Reading a mixed surface: antibody edits against a bacterial DUF4037 domain-containing protein

The target here is a DUF4037 domain-containing protein from Bacteria, and the binder is an antibody Fv with one heavy-chain and one light-chain domain. The chosen site poses a mixed chemical problem. A greasy loop near the start of the target lies beside helices that carry both positive and negative charges, and the end of the target chain offers backbone groups for hydrogen bonds. A binder has to satisfy oil, charge and backbone together. Every structure and every binding effect described here is computed, not measured in a laboratory.

Target sequence: MKNFRLLTGNLPSYDKQILKALNRGDLVSVNHRISAFIESYFDIIFAVNELTHPGEKRMIDYAKEHAKFLPKDFEENMNELLSSIGSNINDVENNLKTIIKNLEDII
Starting heavy and light chains: VH: EVQLVESGGGLVQPGGSLRLSCAASGFSLDDDFAHWVRQAPGKGLEWVARIYAYYGSIRYADSVKGRFTISADTSKNTAYLQMNSLRAEDTAVYYCARAYVGDDEPLFGADYWGQGTLVTVSS VL: DIQMTQSPSSLSASVGDRVTITCRASQDLPEVYKKYRAWYQQKPGKAPKLLIYWASTLQSGVPSRFSGSGSGTDFTLTISSLQPEDFATYYCQQHFLSLWTFGQGTKVEIK

Computed backbone of the complex, before any changes:
């Protein structure tokens, strides 16, 4: 099966890794782990929708155009997570919990 | 040892309310899904609702939406099912069940069950 | 909204028989969900007991005579050599879009 992934992947493990890196102030590690989180998040969305992964470019637009099942507020959730890099750990934690909650509601 | 103990079942009139409790031990409700599954006398299993308390993720069967509310108090390691506007067809044994998540892949199936609590909705 | 239909609804068999119970989904599912299938055994007056999860993985403590398999909208529970303690009702379960659906059950009786 093309582009099949585990339904949840390691998504909850990635949110803990991001928070640990933030707590120690390691922004390079934060960037790496957020990228892995976002990759896993979209892999799950594409697997649920049986979509071939489009590559890294314009993934939000592609999902909006082709996916039948999307998490609530998925574009806003992604934008808020990305804009909160370097902000306080509570804001990042709340964004991650909201993203995972909204994904869990549809998987 | 994982255990789930339901309580709060009983006899209630149509239109009435009842709250079920599910006391969990041997695991934390923050770590795994908690589910309610019911079984009418002589009938099969029917999924009712589930909660993932850490993320606040909640889902209901269509047959109970708007009438039932699932919740958890993680400080007491207890899940609840608030049942309002009860109907005769809600008569069932109500089971609390765990669905293991772990570090890897969720089961998406119930690996531990309580012994159930009977709810009877009758005039 | 998917429905799960089990067949047969009941069966009688002798000790040593091979028993197959089939569960059919009312519609096609995305391939990723074909893994999230489970089977349960329930004896009278008892809570259900998980036998199979992830389509074909045996739960700890379940005898190896139980197996799960499936293709497309159909999946099966097989008991390779029926034992007297296997008298019970069996339920399939599908996880789909964060919802669970059980089949109606199959009652297995020993001749």
């Amino acid at each position: 099966m093309k582009n099949f992934r585990l339904l949840t992947g390691n998504l909850p493990s990635y949110d803990k890794q991001i928070l640990k890196a933030l707590n120690r102030g390691d922004l390079v590690s934060v960037n790496h782990r957020i990228s892995a989180f976002i990759e896993s998040y979209f892999d799950i969305i594409f697997a649920v929708n049986e979509l071939t992964h489009p590559g890294e470019k314009r993934m939000i637009d592609y999902a909006k155009e082709h996916a039948k099942f999307l998490p609530k507020d998925f574009e806003e959730n992604m934008n808020e997570l990305l804009s909160s890099i370097g902000s306080n750990i509570n804001d990042v934690e709340n964004n991650l919990k909201t993203i995972i909650k909204n994904l869990e509601d549809i998987i | 040892e994982v255990q789930l103990v339901e309580s709060g079942g009983g006899l209630v009139q149509p239109g009435g309310s009842l709250r079920l409790s599910c006391a969990a031990s041997g695991f934390s409700l923050d770590d795994d899904f908690a589910h309610w599954v019911r079984q009418a006398p002589g009938k099969g299993l029917e999924w009712v609702a589930r909660i993932y308390a850490y993320y606040g993720s909640i889902r209901y069967a269509d047959s109970v939406k708007g009438r039932f509310t699932i919740s958890a108090d993680t400080s007491k390691n207890t899940a609840y099912l608030q049942m309002n506007s009860l109907r005769a067809e809600d008569t069932a044994v109500y089971y609390c069940a765990r669905a293991y998540v772990g570090d890897d892949e969720p089961l998406f199936g119930a690996d531990y069950w309580g012994q159930g609590t009977l709810v009877t909705v009758s005039s | 909204d998917i429905q799960m239909t089990q067949s047969p609804s009941s069966l009688s068999a002798s000790v040593g028989d091979r028993v197959t119970i089939t569960c059919r989904a009312s519609q096609d599912l995305p391939e990723v969900y074909k893994k999230y299938r489970a089977w349960y055994q329930q004896k009278p007056g008892k809570a259900p007991k998980l036998l199979i999860y992830w389509a074909s993985t045996l739960q700890s403590g379940v005898p190896s005579r139980f197996s799960g398999s499936g293709s497309g909208t159909d999946f099966t529970l097989t008991i390779s050599s029926l034992q007297p303690e296997d008298f019970a009702t069996y339920y399939c379960q599908q996880h789909f879009l964060s919802l669970w659906t059980f089949g109606q059950g199959t009652k297995v009786e020993i001749k």

Residues are numbered sequentially along each chain. In the starting model, heavy-chain CDR-H2 covers the charged helices: Y55 reaches target D15, K97, I100 and K101, while R50, S57 and R59 hydrogen-bond around target E104 and D105. Heavy-chain F108 and light-chain V32, Y33 and Y36 pack on target L7. Light-chain H95 and S98 hydrogen-bond to the backbone of target I107 and D105. This is the first working design.

Q: Two neighboring tyrosines in CDR-H2 change together, heavy-chain Y54W and Y55L. Does the extra grease help?

A: This candidate is predicted to bind much worse, so the working design stays. Y54 packs on target K97; Y55 hydrogen-bonds to target D15 and packs on K97, I100 and K101. The model finds no reliable placement for the new pair. Leucine cannot hydrogen-bond through its side chain, which may matter beside D15, but the two edits are not separated.

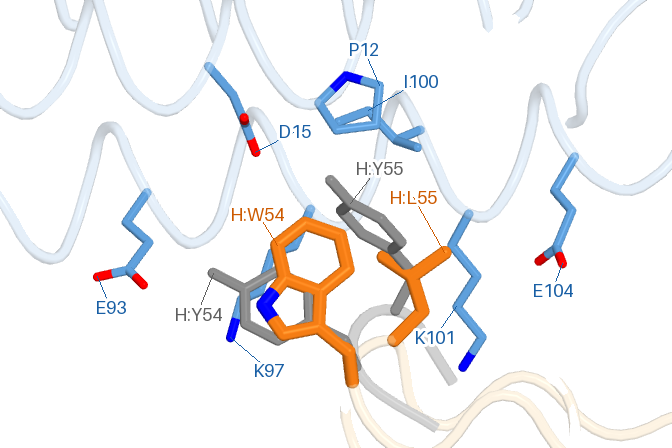
Heavy-chain Y54W and Y55L near target D15, K97 and K101, with old side chains in gray, new ones in orange and target residues in blue. Dashes in these pictures mark polar contacts in a single prediction; the text follows the consensus of the predictions, so the two can differ.

Q: Now two light-chain edits, E31D in CDR-L1 and H95T in CDR-L3. Are these gentle swaps tolerated?

A: Computed binding goes down sharply, and neither edit is kept. E31 packs on target F4, and its backbone hydrogen-bonds to target E50. H95 packs on target I107 and hydrogen-bonds to its backbone. The replacements have no dependable modelled pose. Both are smaller, so lost reach is a plausible reason, though the blame can't be divided.

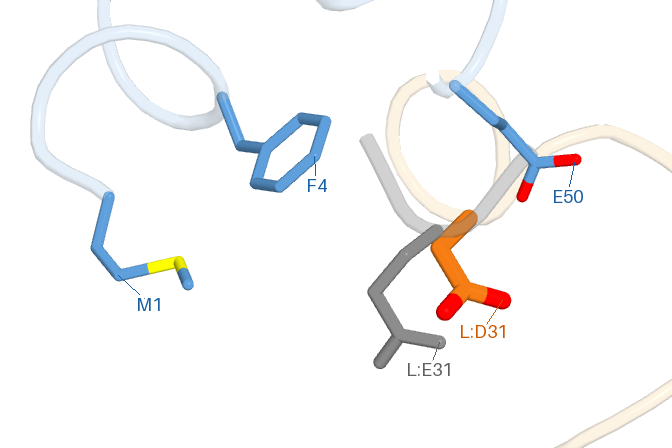
Light-chain E31D near target F4 and E50.

Q: Within CDR-L1, light-chain P30V comes with Y36H. What becomes of the contacts with the greasy loop?

A: The predicted effect is strongly negative, and the working design is unchanged. P30 packs on target E50 and Y36 on target L7. With the edits, the model gives no trustworthy arrangement. Histidine is more polar than tyrosine, a likely poor match for L7, but P30V may contribute too.

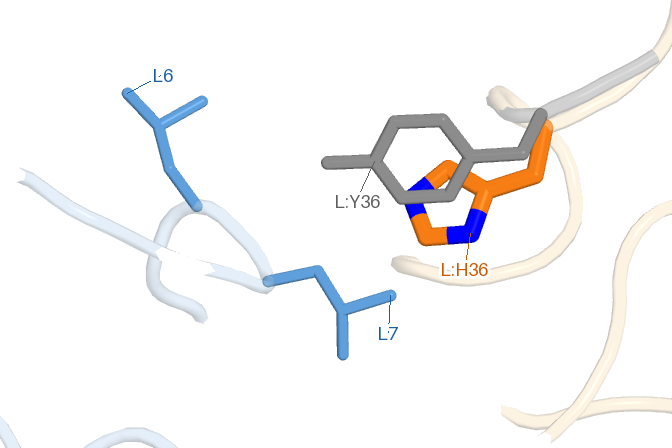
Light-chain Y36H, laid onto the earlier design's pose, near target L6 and L7.

Q: Light-chain P30N is joined by S98F in CDR-L3. Can a large aromatic ring replace a small serine?

A: The candidate ranks far worse, and both edits are dropped. S98 hydrogen-bonds to the backbone of target D105, while P30 packs on target E50. Phenylalanine is bulky and its side chain cannot form that hydrogen bond, which may explain part of the loss. The modelled pose is too uncertain to say more.

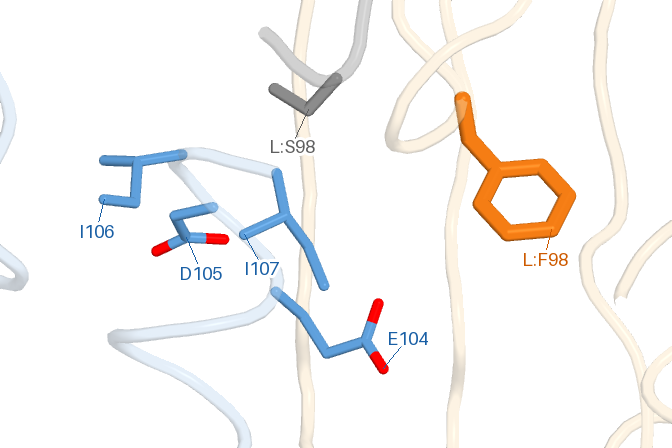
Light-chain S98F, laid onto the earlier design's pose, near target D105, I106 and I107.

Q: Next come heavy-chain Y55P in CDR-H2 and light-chain V32D in CDR-L1. How does the site take them?

A: It is predicted to bind far more weakly, so the working design stands. Y55 brings its hydrogen bond to target D15 and its packing on K97, I100 and K101; V32 packs on target F4, L7 and A47. No firm pose emerges for the replacements. Proline lacks tyrosine's ring and hydroxyl, and aspartate puts charge among greasy residues. Either could hurt, and the pair doesn't show which does.

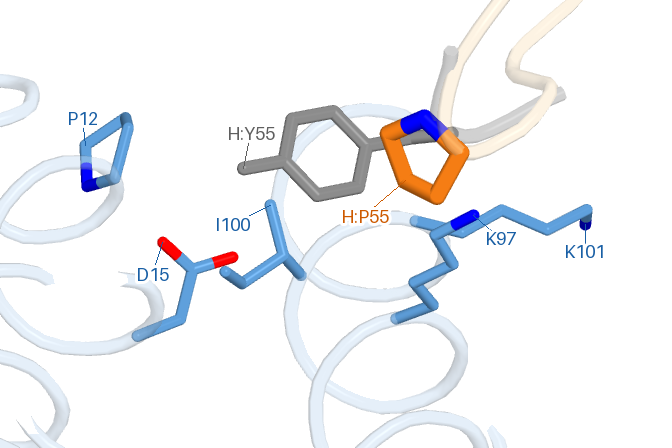
Heavy-chain Y55P, laid onto the earlier design's pose, near target D15, K97 and K101.

Q: Heavy-chain F108L in CDR-H3 is paired with light-chain E31K in CDR-L1. Is a smaller greasy group enough, and does reversing a charge matter?

A: Computed binding drops by a large margin, and neither edit goes forward. F108 packs on target L7, but L108 holds no stable contact. K31 keeps the backbone hydrogen bond to target E50 yet loses the packing on F4. Heavy-chain S57 also trades its hydrogen bond to target D105 for one to E104. Losing the aromatic ring is one possible cause among several.

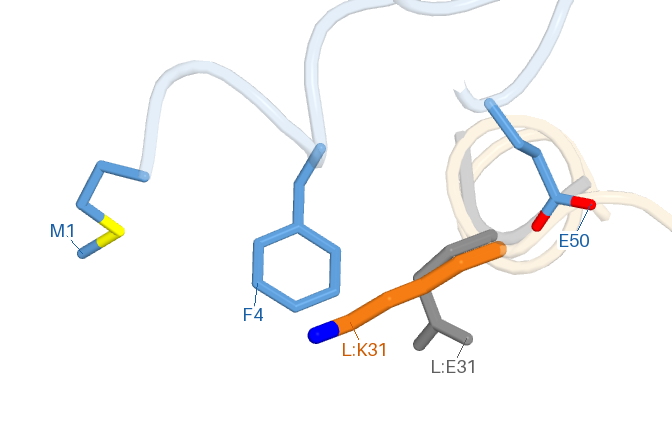
Light-chain E31K near target F4 and E50.

Q: Heavy-chain R50I in CDR-H2 and D103T in CDR-H3 each remove a charge. Can the interface spare them?

A: This candidate is predicted to bind much worse, and the working design remains. R50 hydrogen-bonds to the backbone of target E104, whereas D103 has only a marginal contact with target N10. The edited residues can't be placed with confidence. Isoleucine cannot replace arginine's charge or its hydrogen bond, a reasonable but unisolated explanation.

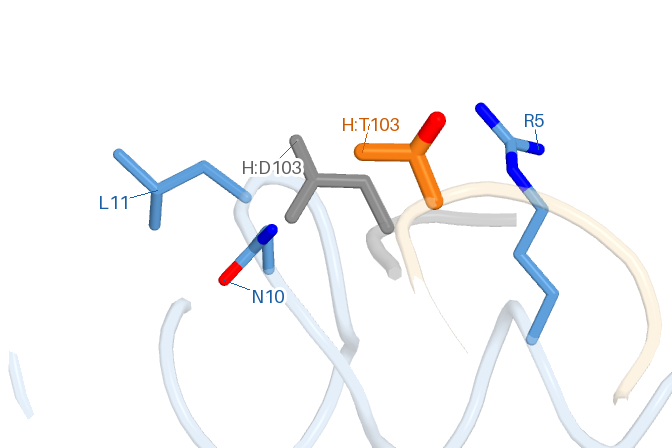
Heavy-chain D103T near target R5, N10 and L11.

Q: Two CDR-H3 edits arrive together, heavy-chain D104H and F108Y. What might a histidine and an added hydroxyl do?

A: The candidate ranks better, and both edits join the working design. Y108 keeps the packing on target L7 and adds a hydrogen bond to target T8. H104 has only slight contact with target G9 and N10, much as D104 had with T8 and G9. Elsewhere, heavy-chain Y54 gains a hydrogen bond to target E93, heavy-chain P106 packs on G9, and light-chain S98 packs on I106. Tyrosine's mix of ring and hydroxyl suits this spot, though the gain belongs to the pair.

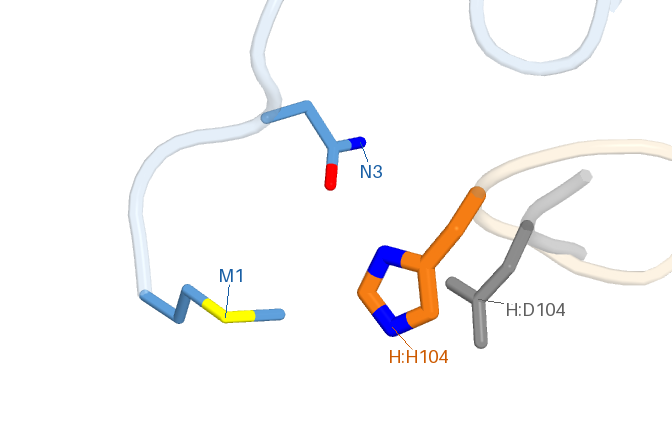
Heavy-chain D104H near target M1 and N3.

Q: From this updated design, light-chain P30R and S98H are tried. Do larger, more polar side chains find partners?

A: The predicted effect is heavily negative, so neither is carried forward. P30 packs on target E50. S98 hydrogen-bonds to the backbone of target D105, packs on I106 and shares a backbone-to-backbone hydrogen bond with I107. The model loses its certainty about the new pose. S98H, like S98F earlier, puts a bigger group in serine's place, so size may be the trouble, but P30 changes both times.

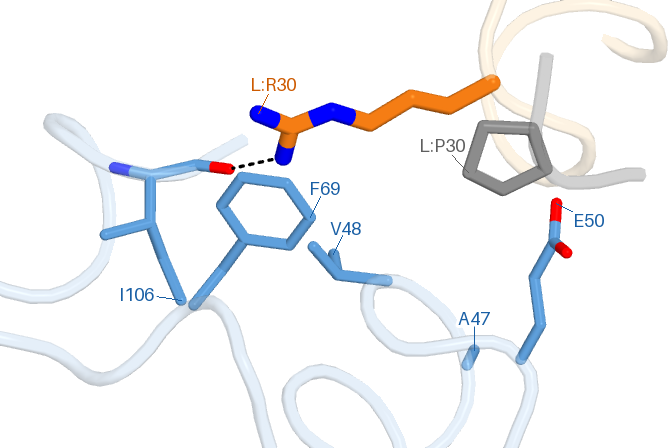
Light-chain P30R near target A47, V48 and E50.

Q: Heavy-chain F33Y in CDR-H1 is combined with H104D, which restores the original CDR-H3 residue. Does a new hydroxyl pay off?

A: Computed binding is about level, and the working design is kept as it is. Y33 gains packing on target E104 and a hydrogen bond to it, while D104 touches target T8 and G9 only lightly. Against that, heavy-chain Y54 loses its hydrogen bond to target E93, Y55 its packing on P12, and P106 its packing on G9. Gains and losses may cancel.

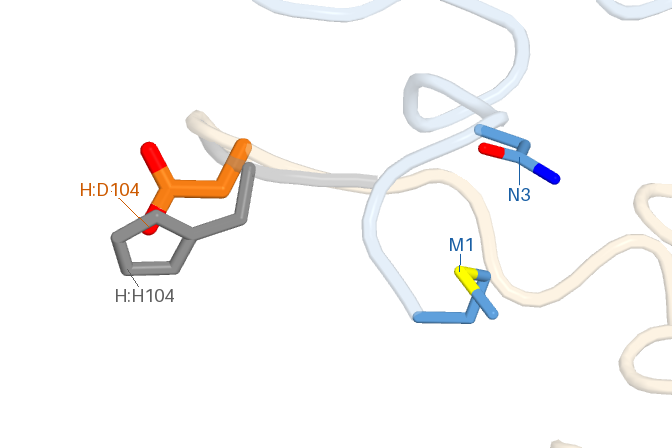
Heavy-chain H104D near target M1 and N3.

Q: Heavy-chain R50K keeps a positive charge, and light-chain L97F enlarges a greasy group in CDR-L3. Where does the balance fall?

A: It ranks about the same, so neither edit is adopted. K50 loses the hydrogen bond to the backbone of target E104 and merely grazes that residue. F97 still packs on target F69 and adds V48. Heavy-chain Y52 also stops packing on E104, while Y108 gains a hydrogen bond to it. Added greasy contact may offset the weaker hold near E104.

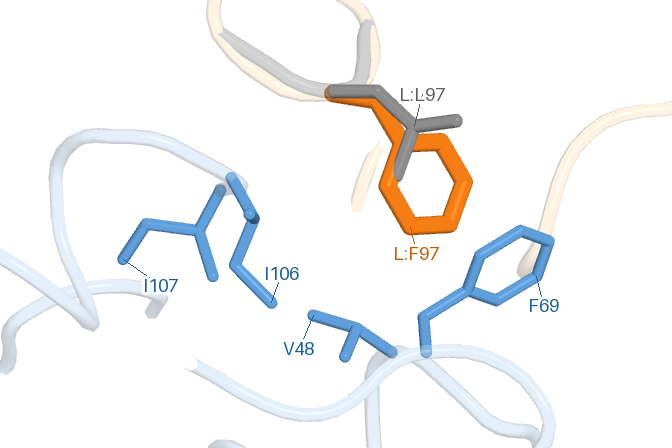
Light-chain L97F near target V48 and F69.

Q: Light-chain Y36L in CDR-L1 comes with L99K in CDR-L3. Which matters more at position 36, the ring or the grease?

A: The candidate is predicted to bind better, and both edits enter the working design. L36 packs on target L6 as well as L7, while position 99 has no steady target contact before or after. Heavy-chain E105 now packs on L7 and hydrogen-bonds to the backbone of L6 and L7, though light-chain Y33 stops packing on L7. Leucine suits a leucine-rich patch, which also fits the poor result with Y36H, but L99K is not ruled out as a contributor.

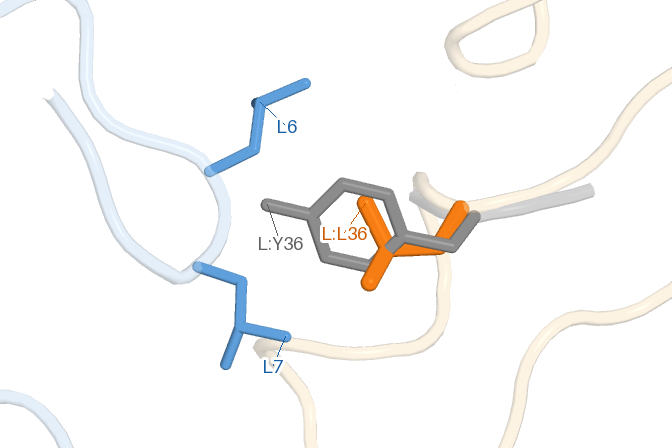
Light-chain Y36L near target L6 and L7.

Q: Heavy-chain G56R in CDR-H2 is tried with light-chain Y33V in CDR-L1. Can a new charge and a smaller greasy group serve?

A: The predicted effect is negative, and the working design stays. Y33 packs on target V48 and hydrogen-bonds to the backbone of I107; V33 keeps no steady contact. R56 does little more than brush target K101, as G56 did, and two like charges offer no obvious attraction. The pose shifts: heavy-chain R59 and E105 gain salt bridges to target D105 and R5, but R50 loses its hydrogen bond to the backbone of E104. The new salt bridges evidently don't make up the difference in the prediction.

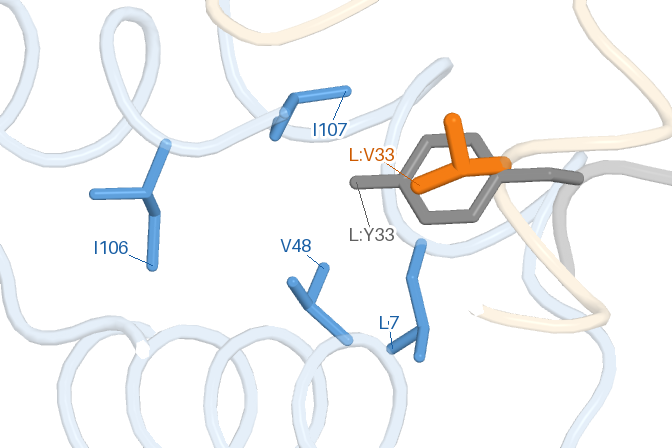
Light-chain Y33V near target V48, I106 and I107.

Q: Finally, heavy-chain R50F meets light-chain Y33N. Can an aromatic ring and a small polar group fill these places?

A: Computed binding falls steeply, and both edits are rejected. R50 holds the backbone of target E104, and Y33 holds target V48 and the backbone of I107. The model cannot settle the replacements. Phenylalanine lacks arginine's charge, and asparagine lacks tyrosine's ring; either loss could contribute.

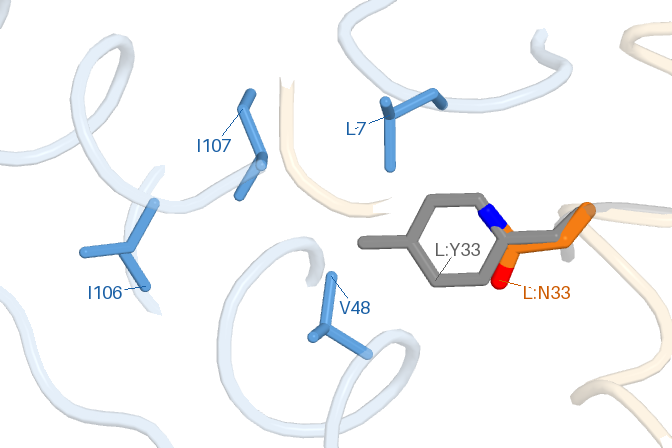
Light-chain Y33N, laid onto the earlier design's pose, near target V48, I106 and I107.

The overall best is therefore the starting design plus heavy-chain D104H and F108Y and light-chain Y36L and L99K. It is predicted to bind far better than the start.

Final heavy and light chains: VH: EVQLVESGGGLVQPGGSLRLSCAASGFSLDDDFAHWVRQAPGKGLEWVARIYAYYGSIRYADSVKGRFTISADTSKNTAYLQMNSLRAEDTAVYYCARAYVGDHEPLYGADYWGQGTLVTVSS VL: DIQMTQSPSSLSASVGDRVTITCRASQDLPEVYKKLRAWYQQKPGKAPKLLIYWASTLQSGVPSRFSGSGSGTDFTLTISSLQPEDFATYYCQQHFLSKWTFGQGTKVEIK

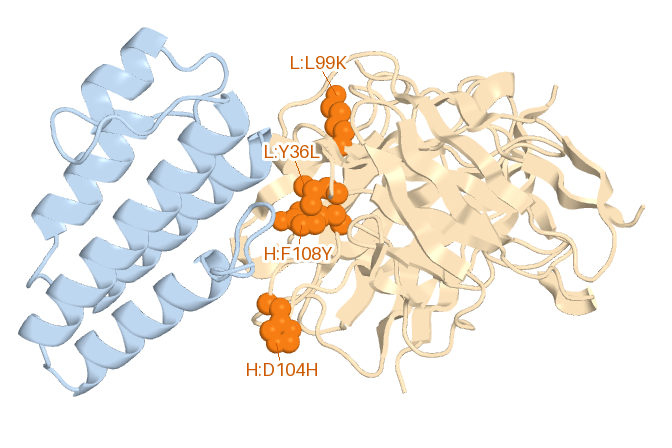
The whole final complex, with the target in pale blue, the binder in pale orange and the side chains that differ from the start as orange spheres.

What does this target want from a binder? Against its charged helices, the predictions favor tyrosine at heavy-chain Y55, where leucine and proline both appear in losing pairs, and a positive charge at R50, where lysine holds level in its pair but isoleucine and phenylalanine come with large losses. Heavy-chain Y52, Y54, S57 and R59 complete this side; of these only Y54 is edited, and never alone.

Against the greasy loop, the predictions favor an aromatic residue at heavy-chain 108, with tyrosine in the best design, and a greasy one at light-chain 36, with leucine there. Heavy-chain E105 supports them with hydrogen bonds to the loop's backbone, though it is never tested by an edit. Light-chain V32 sits among greasy residues, so a charge there looks risky.

Near the end of the target chain, the predictions favor light-chain Y33, H95 and a small S98. Avoid trimming Y33 or enlarging S98. Light-chain P30 and E31 are best left alone, since every pair that changes either one loses. Because all these edits come in pairs, each lesson is a strong hint rather than a proven rule.